Designing a minibinder against a Kp4 killer toxin domain

How does a small protein grip a surface made mostly of short, polar side chains? That is the problem posed by this killer toxin Kp4 domain-containing protein from Agaricomycetes. Its site spreads over strands and loops rich in serine, threonine, asparagine and glycine, with scattered charges and hydrophobic groups. Any polar group a binder covers needs a partner to replace the water it loses.

The target sequence is: MRSTVTIAACLAFVSLNASASPTTSTNCKGSSNCKNLSVASCDAAERTIVASNTYGTNGAKGNTGVCNGNCGIFVQGSNCAYSGQDLINAYSTLRAAGCQKCGSEVFDNGCEITINYVTGC

The starting binder, 68 residues forming two helices joined by a long loop, is: SLSWRERQRKYQEFMERFQRVEYPRARRAAGGGSSSSSSSSAASYANDPLYAEAYARAMDRFEREMAQ

This is the structural model for those sequences.
């Protein structure tokens, strides 16, 4: 009796993708006005992030992120919340991925942290 | 022109519509029937290159609508 120990009884034999490994993707998409953004305005917005704050759309007191000039760094998605440190990290990730102006880091659950053109700041 | 808070609300509405309608449609079209069955249409947005492509297409249309 050759028992192939099929521990795939984990019911997710399909994969180890559900092993709680958060994966993200990045894209450099945003408003058509992003071509006119000043990266310095985005850097200034990033500097106003408070790492210990919570930013998000759950409970939505209009505290989805920060902005400076025409650059906003904010959370999108349903019922999403991230720390300010998470926003700082996402900003760095997007710049390292080559997004010079706008971009989004998209999480497994559909939440995302976005750099984009805004008005009214 | 829209205020920052009004713009945030529009992005949230766009996001809900995109995830409910546009993305599932793009997945079905790209599935072409029998796709590789490694991932059975779970909610794994970050791992799906079609998510980013569909997002870009939908965002471009949304941004044109939002252009001052």
């Amino acid at each position: 009796m050759r028992s192939t120990v099929t521990i795939a009884a984990c019911l997710a034999f399909v994969s180890l993708n559900a092993s709680a490994s958060p994966t993200t993707s990045t894209n450099c998409k945003g408003s058509s006005n992003c071509k006119n953004l000043s990266v310095a305005s985005c850097d200034a917005a990033e500097r106003t992030i408070v790492a210990s704050n919570t930013y998000g759309t759950n409970g939505a007191k209009g505290n989805t992120g920060v902005c400076n000039g025409n650059c906003g760094i904010f959370v999108q998605g349903s019922n999403c919340a991230y720390s300010g440190q998470d926003l700082i990290n996402a900003y760095s990730t997007l710049r390292a991925a080559g997004c010079q102006k706008c971009g989004s880091e998209v999480f497994d659950n559909g939440c995302e942290i976005t750099i984009n053109y805004v008005t009214g700041c | 022109s829209l205020s920052w808070r009004e713009r945030q609300r529009k992005y949230q509405e766009f996001m809900e519509r995109f995830q409910r309608v546009e993305y599932p449609r793009a997945r079905r079209a790209a599935g072409g029937g029998s796709s590789s069955s490694s991932s059975s249409s779970a909610a794994s947005y970050a791992n799906d290159p079609l998510y980013a492509e569909a997002y870009a297409r939908a965002m471009d249309r949304f941004e044109r609508e939002m252009a001052q």

Every structure and every effect on binding described here comes from computation, not experiment. Each mutant is made from the running best and compared with it. Mutations are always in the binder.

1. What does R5F/M15F/S41R do to the starting design? In the first helix, Arg5 grazes target Asn63 and Met15 rests on target Gln76 and Glu112; Ser41, in the loop, has no lasting contact. Prediction: The mutant comes out ahead and becomes the running best. Phe5 meets target Lys61, Arg41 brushes target Asp108, and Phe15 adds target Gly77 to methionine's contacts. A flat ring may suit the backbone that glycine leaves exposed, though the three mutations share the credit.

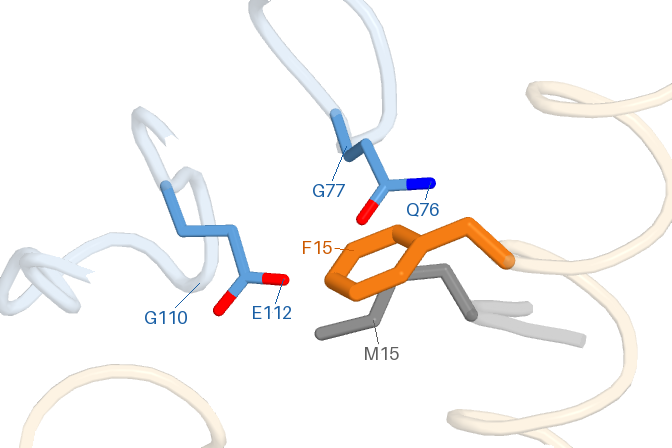
M15F beside target Gln76, Gly77 and Glu112, with the old side chain gray, the new one orange and target residues blue. Each close-up shows one of several predicted models, with close polar atoms joined by dashes; the text counts only contacts that most of the models share.

2. How does S3F/Q8N/A56M fare? Ser3, near the binder's N-terminus, skims target Gly120, Gln8 hydrogen-bonds to target Thr64, and Ala56 in the second helix touches target Gly30. Prediction: It falls behind. Phe3 lies against target Gly120, Asn8 keeps its bond and Met56 reaches target Lys29, but the binder's loop loses contacts with target Asp108 and Asn109. Local gains may come at the cost of fit elsewhere.

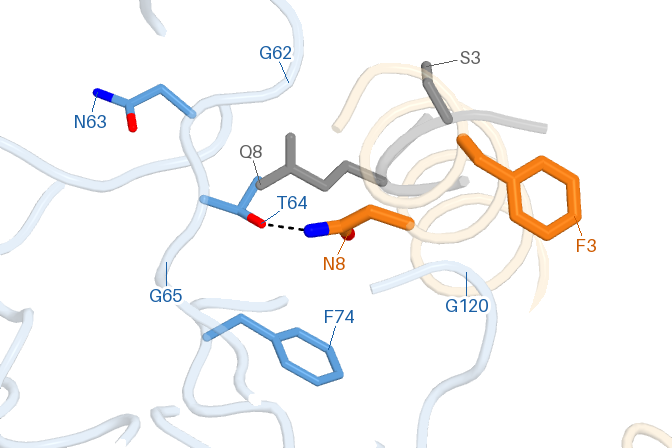
Q8N and S3F with target Thr64, Phe74 and Gly120.

3. What comes of F15L/A42W? Phe15 covers target Gln76, Gly77 and Glu112, while Ala42 in the loop touches target Asn109 and bonds backbone to backbone with target Asp108. Prediction: The mutant is less likely to bind, by the model. Leu15 misses target Gly77, and Trp42 only grazes the target, without the backbone bond. Leucine may cover too little, and tryptophan may keep the loop from settling.

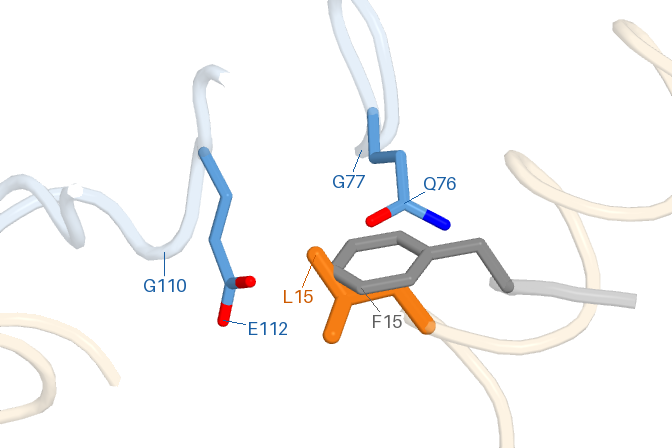
F15L with target Gln76, Gly77 and Glu112.

4. Where does F15N/Y51W land? It replaces the ring over target Gln76 and Glu112, along with Tyr51 in the second helix, which leans on target Val106. Prediction: Far behind, with no reliable bound arrangement. Small, polar asparagine probably cannot replace the ring's packing surface, though the bulk of Trp51 could also be responsible.

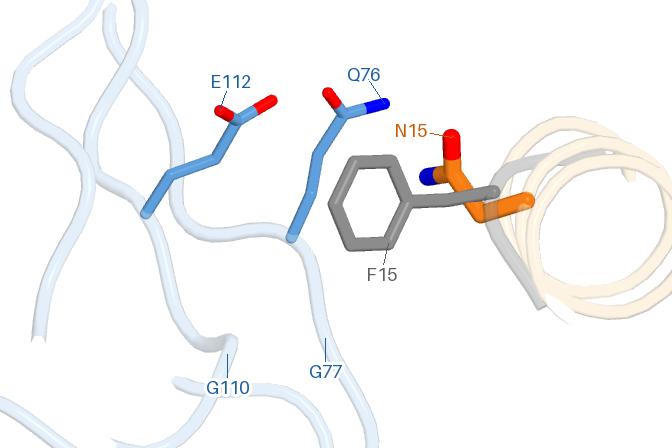
F15N laid onto the earlier design's pose, near target Gln76, Gly77 and Glu112.

5. What happens with R7K/Q8N? In the first helix, Arg7 touches and hydrogen-bonds to target Thr119, and Gln8 bonds to target Thr64. Prediction: The mutant comes out behind, and its placement is uncertain. Lysine keeps the charge but offers fewer hydrogen-bond donors, and asparagine shortens the reach. Both mutants carrying Q8N trail, although neither tests it alone.

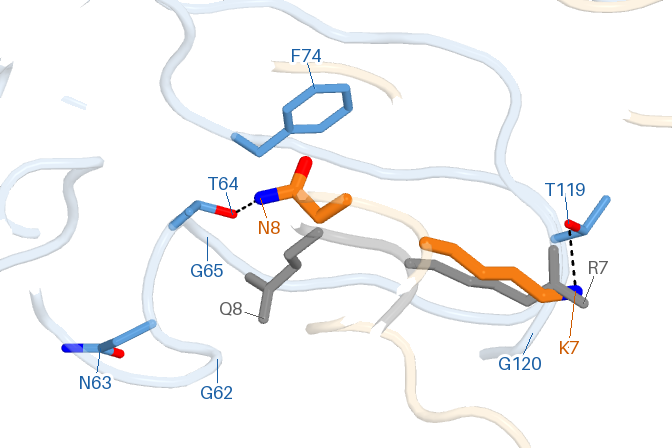
Q8N and R7K with target Thr64, Thr119 and Gly120.

6. How does the loop respond to R41S/Y45F? Arg41 brushes target Asp108, and Tyr45 sits against target Gly110. Prediction: The mutant is about level, so the running best stays. Phe45 keeps the contact, Ser41 makes no steady one, and binder Ala43 loses a backbone bond to target Asp108. Neither the arginine nor the tyrosine hydroxyl seems to contribute much.

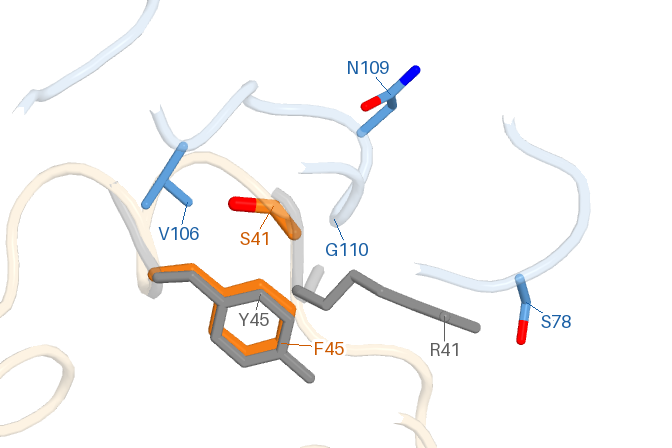
Y45F and R41S with target Val106, Asn109 and Gly110.

7. What is the effect of Q19N/A56L/E63R? Gln19 in the first helix bonds to the backbone of target Gly110. In the second, Ala56 touches target Gly30, and Glu63 bonds to target Ser31 and Asn33 while resting on target Tyr117. Prediction: The mutant is much less likely to bind, and the model cannot place it with confidence. Swapping an acceptor for a long, positive donor at 63 could undo those bonds, but a shortened Asn19 or crowding by Leu56 is also plausible.

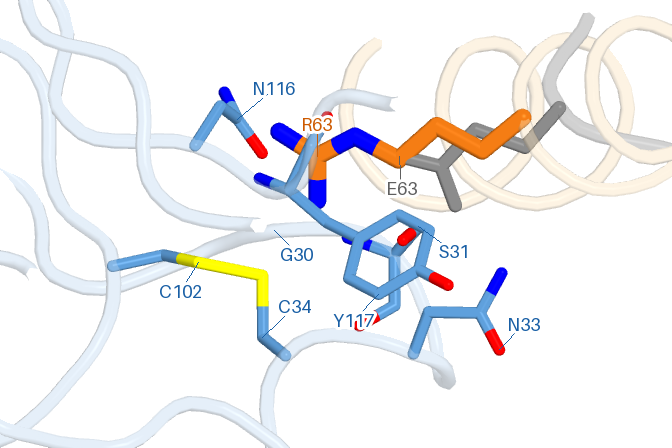
E63R laid onto the earlier design's pose, near target Ser31, Asn33 and Tyr117.

8. What does R41N/A42T bring? Both positions face target Asp108, Arg41 loosely and Ala42 through packing and a backbone bond. Prediction: There is no appreciable change, and the running best is kept. Neither new residue holds a steady contact, and binder Ala43 loses its backbone bond too. This stretch of loop can apparently let go at little cost.

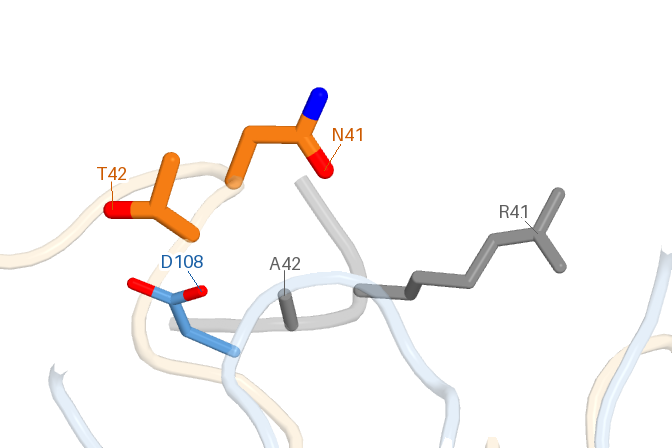
A42T and R41N near target Asp108, with the old binder laid onto the new pose.

9. How does the first helix take W4N/F15S? Trp4 lies on target Cys67, Phe74 and Val118, with a backbone bond to target Gly120; Phe15 covers target Gln76, Gly77 and Glu112. Prediction: The mutant drops far behind and has no dependable pose. Two large rings give way to small polar groups, probably stripping away much of the helix's buried surface. Their separate costs are unknown.

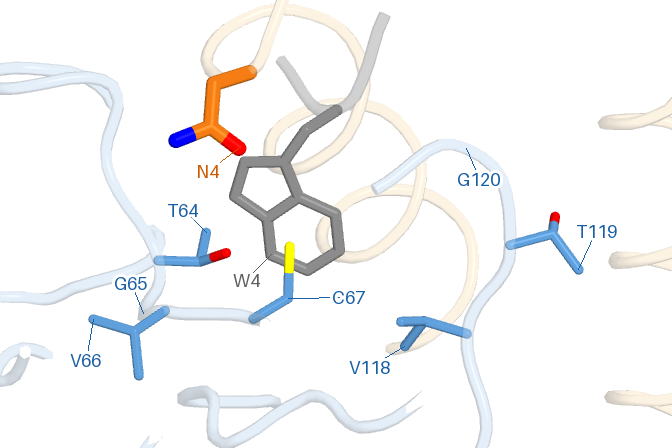
W4N with target Val66, Cys67, Val118 and Gly120.

10. What follows from A42V/A52E? Ala42 sits by target Asp108 and Asn109, and Ala52 in the second helix touches target Asn27 and Lys29. Prediction: Binding is less likely, by the model, with no trustworthy pose. Glutamate might be expected to pair with the lysine, but covering a charge in a close contact may cost more than it returns. Val42 could contribute too.

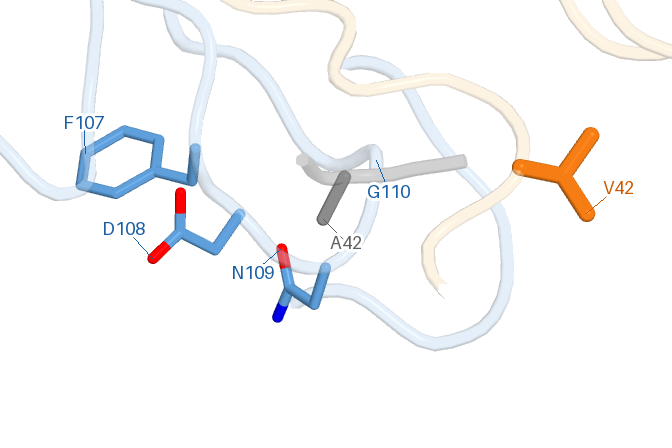
A42V laid onto the earlier design's pose, near target Phe107, Asp108 and Asn109.

11. Where does F5I/F14N/Y55H leave the binder? Phe5 lies on target Lys61, Phe14 skims target Gln76, and Tyr55 in the second helix bonds to target Gln76 and Asn116. Prediction: About where it was, and the mutations are not kept. Ile5 makes only slight contact, Asn14 has no steady partner, and His55 bonds to target Gln76 and Glu112. The rings at 5 and 14 look dispensable, and histidine seems able to take over a polar role at 55.

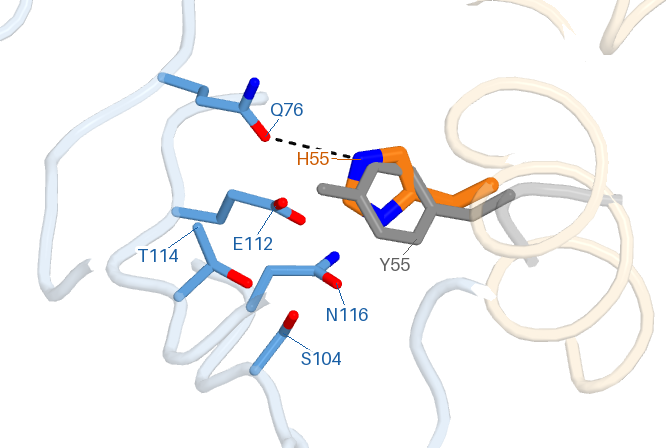
Y55H with target Gln76, Glu112 and Asn116.

12. What does A52L/E63D do in the second helix? Ala52 touches target Asn27 and Lys29, while Glu63 engages target Ser31, Asn33 and Tyr117. Prediction: The mutant comes out far ahead and is the new running best. Leu52 keeps alanine's partners, Asp63 bonds only to target Ser31, and binder Tyr11 gains a bond to target Gln76. Leucine may bury more surface along the lysine's hydrocarbon stem, but the contacts alone do not explain so large a gain, and neither mutation is isolated.

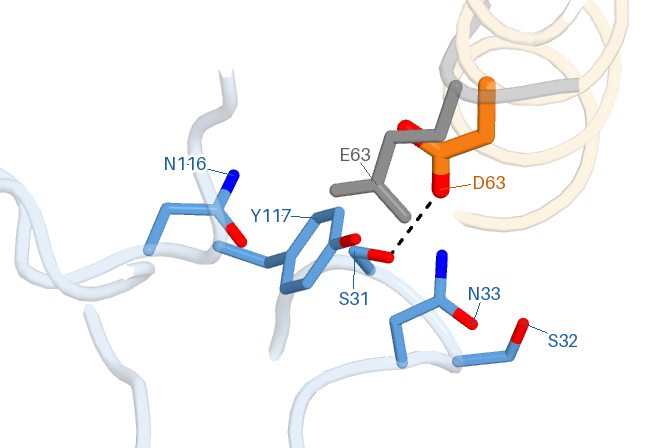
E63D with target Ser31, Asn33 and Tyr117.

13. How does F15L/N47V compare? Phe15 still spans target Gln76, Gly77 and Glu112, and Asn47 in the loop bonds to the backbone of target Thr26. Prediction: It trails by a wide margin, without a convincing bound structure. Valine's side chain cannot make that bond, which may compound the loss of the ring. Every mutant that removes Phe15 has fallen behind, always alongside another mutation.

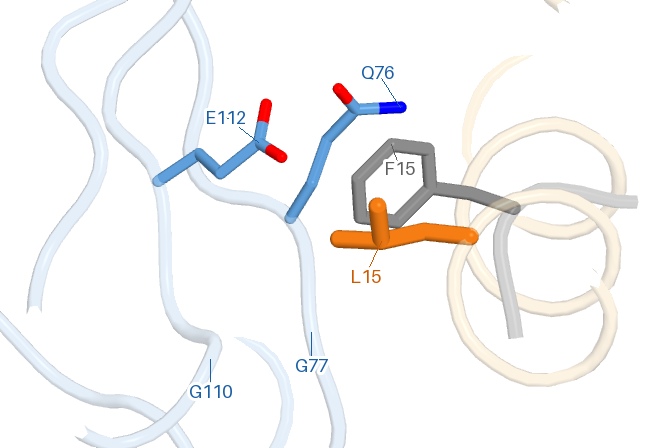
F15L near target Gln76, Gly77, Gly110 and Glu112.

14. What results from F5Y/A42G? Phe5 now just grazes target Lys61 and Gly62, and Ala42 has both packing and a backbone bond with target Asp108. Prediction: The mutant comes out behind. Tyr5 sits more fully on the same partners, and Gly42 keeps the bond but loses the packing, while binder Tyr11 leaves target Gln76. Glycine may loosen the loop, though the cause is unclear.

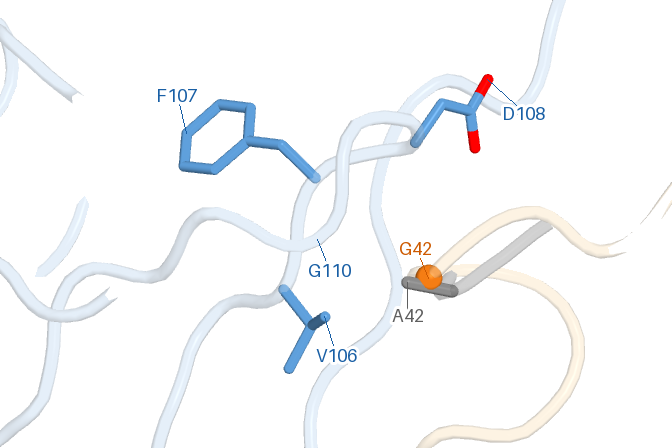
A42G with target Val106, Phe107 and Asp108.

15. What about Y11K/F14A in the first helix? Tyr11 rests on target Phe74 and Gln76 and bonds to target Gln76 and Asn116; Phe14 has no lasting contact. Prediction: This mutant is more likely to bind, by the model, and takes over as the running best. Lys11 lies along target Phe74 and bonds to the backbone of target Tyr117, while Ala14 stays clear. Lysine's stem and amino tip plausibly suit a ring beside an exposed carbonyl, and helix-favoring alanine may help too.

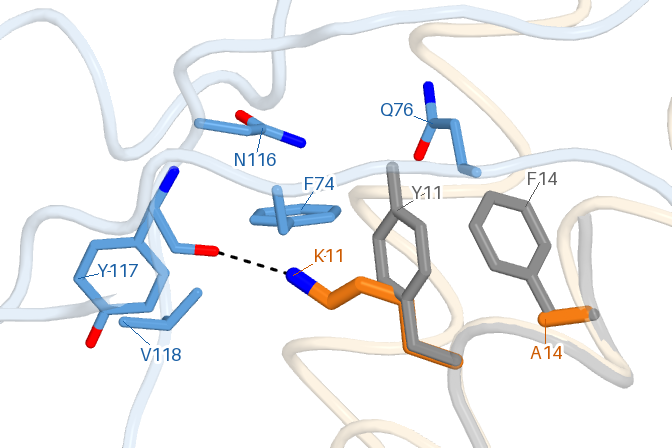
Y11K and F14A with target Phe74, Gln76, Asn116 and Tyr117.

16. What does Q12N/A42D change? Gln12 in the first helix touches target Thr57 and Gly77, bonding to the latter's backbone, and Ala42 holds target Asp108. Prediction: The result is roughly a tie, leaving the running best in place. Asn12 keeps the bond and the threonine contact, while Asp42 moves to target Ser21. The shorter amide seems sufficient, and the loop finds another partner.

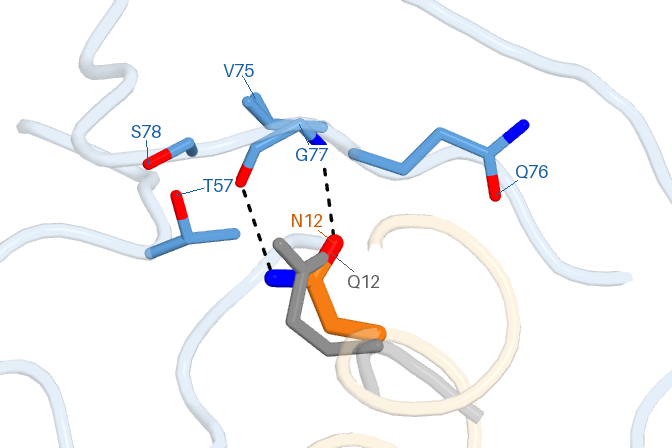
Q12N with target Thr57, Gln76 and Gly77.

17. How does the second helix handle L52M/A56H/D60N? Leu52 touches target Asn27 and Lys29, Ala56 touches the same lysine, and Asp60 bonds to the side chain and backbone of target Ser32. Prediction: The mutant is far less likely to bind, and its pose is unresolved. Asparagine may be a poorer acceptor than aspartate here, and histidine may crowd the target, as all three mutants enlarging Ala56 trail. Met52 cannot be ruled out.

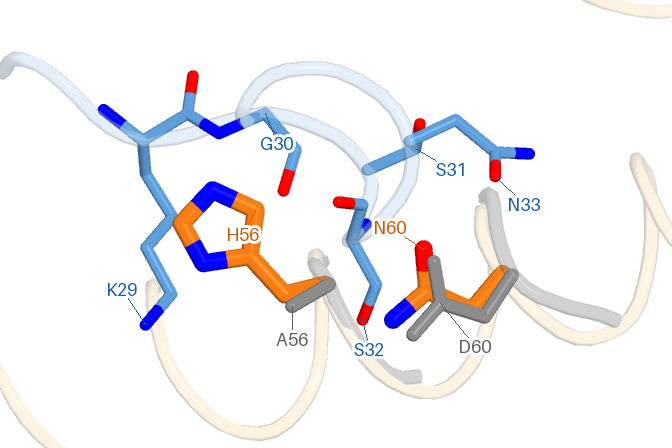
D60N and A56H laid onto the earlier design's pose, near target Lys29, Ser31 and Ser32.

18. What is the outcome of A43L/L52H? Ala43 in the loop touches target Thr24 and Asp108, bonding to the latter through its backbone, and Leu52 meets target Asn27 and Lys29. Prediction: It lands far behind. His52 keeps the same partners, but Leu43 shifts to target Thr24 and Ser25, and binder Gln19 and Ala42 lose their hydrogen bonds. Extra bulk may displace the loop, or histidine may pack less well than leucine.

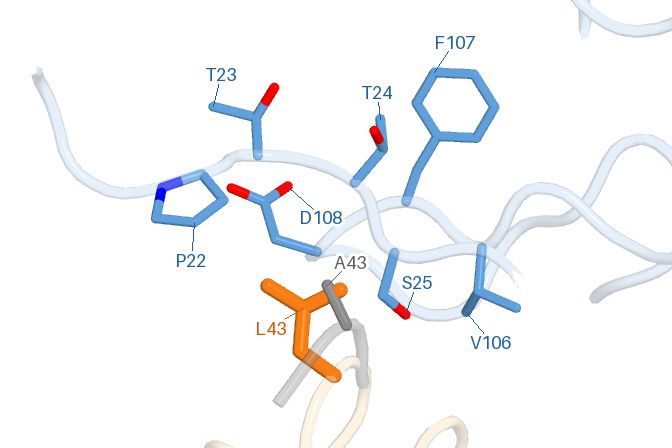
A43L with target Thr24, Ser25 and Asp108.

19. How does E16Q/A46M/M59I turn out? Glu16 in the first helix touches target Ser78, and Met59 in the second touches target Ser31. Ala46 in the loop rests on target Val106, with a backbone bond to target Asn27. Prediction: The mutant falls well behind, by a large margin. Gln16 gains a bond to target Gly77, Ile59 keeps its contact, and Met46 spreads onto target Thr24 and Ser25. Binder Ala42, Asn47 and Tyr55 all lose hydrogen bonds, suggesting that the longer side chain at 46 pushes the loop out of position, though it is not tested alone.

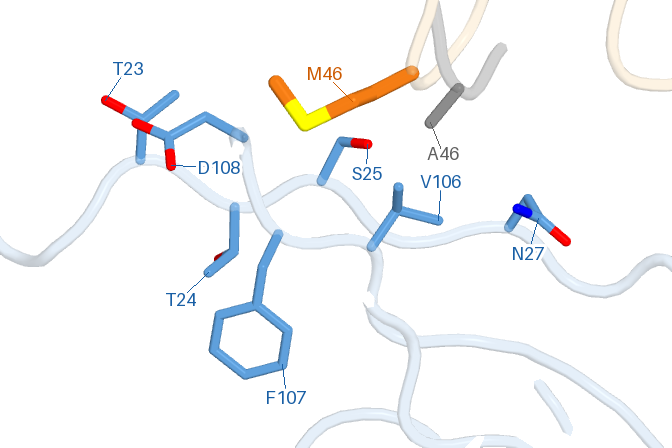
A46M with target Thr24, Ser25, Asn27 and Val106.

The best design overall is mutant 15, carrying R5F/Y11K/F14A/M15F/S41R/A52L/E63D. It comes out far ahead of the start in the prediction, with a confidently modelled interface.

Its sequence is: SLSWFERQRKKQEAFERFQRVEYPRARRAAGGGSSSSSSSRAASYANDPLYLEAYARAMDRFDREMAQ

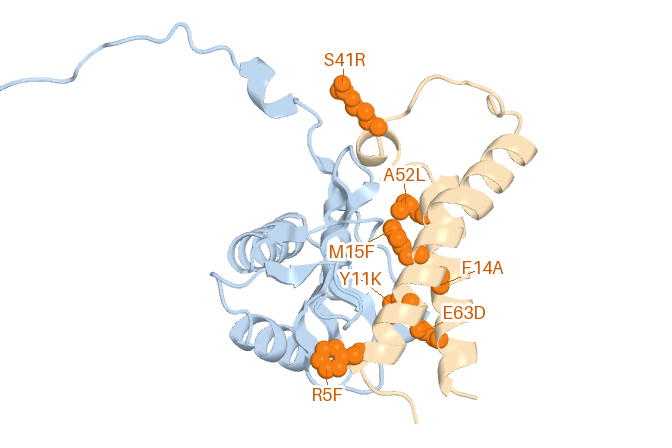
The whole final complex, with the target pale blue, the binder pale orange and side chains that differ from the start as orange spheres.

What does this target want from a binder? Since mutations always came in groups, each preference is an inference. In the first helix, the predictions favor large rings at two places: Trp4 on target Val66, Cys67 and Val118, and Phe15 over target Gln76, Gly77 and Glu112. Lys11 supplies a stem for target Phe74 and a donor for the backbone of target Tyr117. Arg7, Gln8 and Gln19 provide long polar side chains that reach target Thr119, Thr64 and Gly110.

In the second helix, they favor hydrophobic Leu52 and small Ala56 against target Lys29, a hydrogen-bonding ring at 55, and aspartates at 60 and 63 facing target Ser31, Ser32 and Asn33. In the loop, they favor alanines at 43 and 46, letting the backbone approach the target, with Asn47 bonding to target Thr26. Binder positions 12, 14, 41 and 45 appear more tolerant.

The predictions argue against shrinking the rings at 4 and 15, adding bulk at 43, 46 or 56, placing a polar or charged group at 52, and reversing the charge at 63.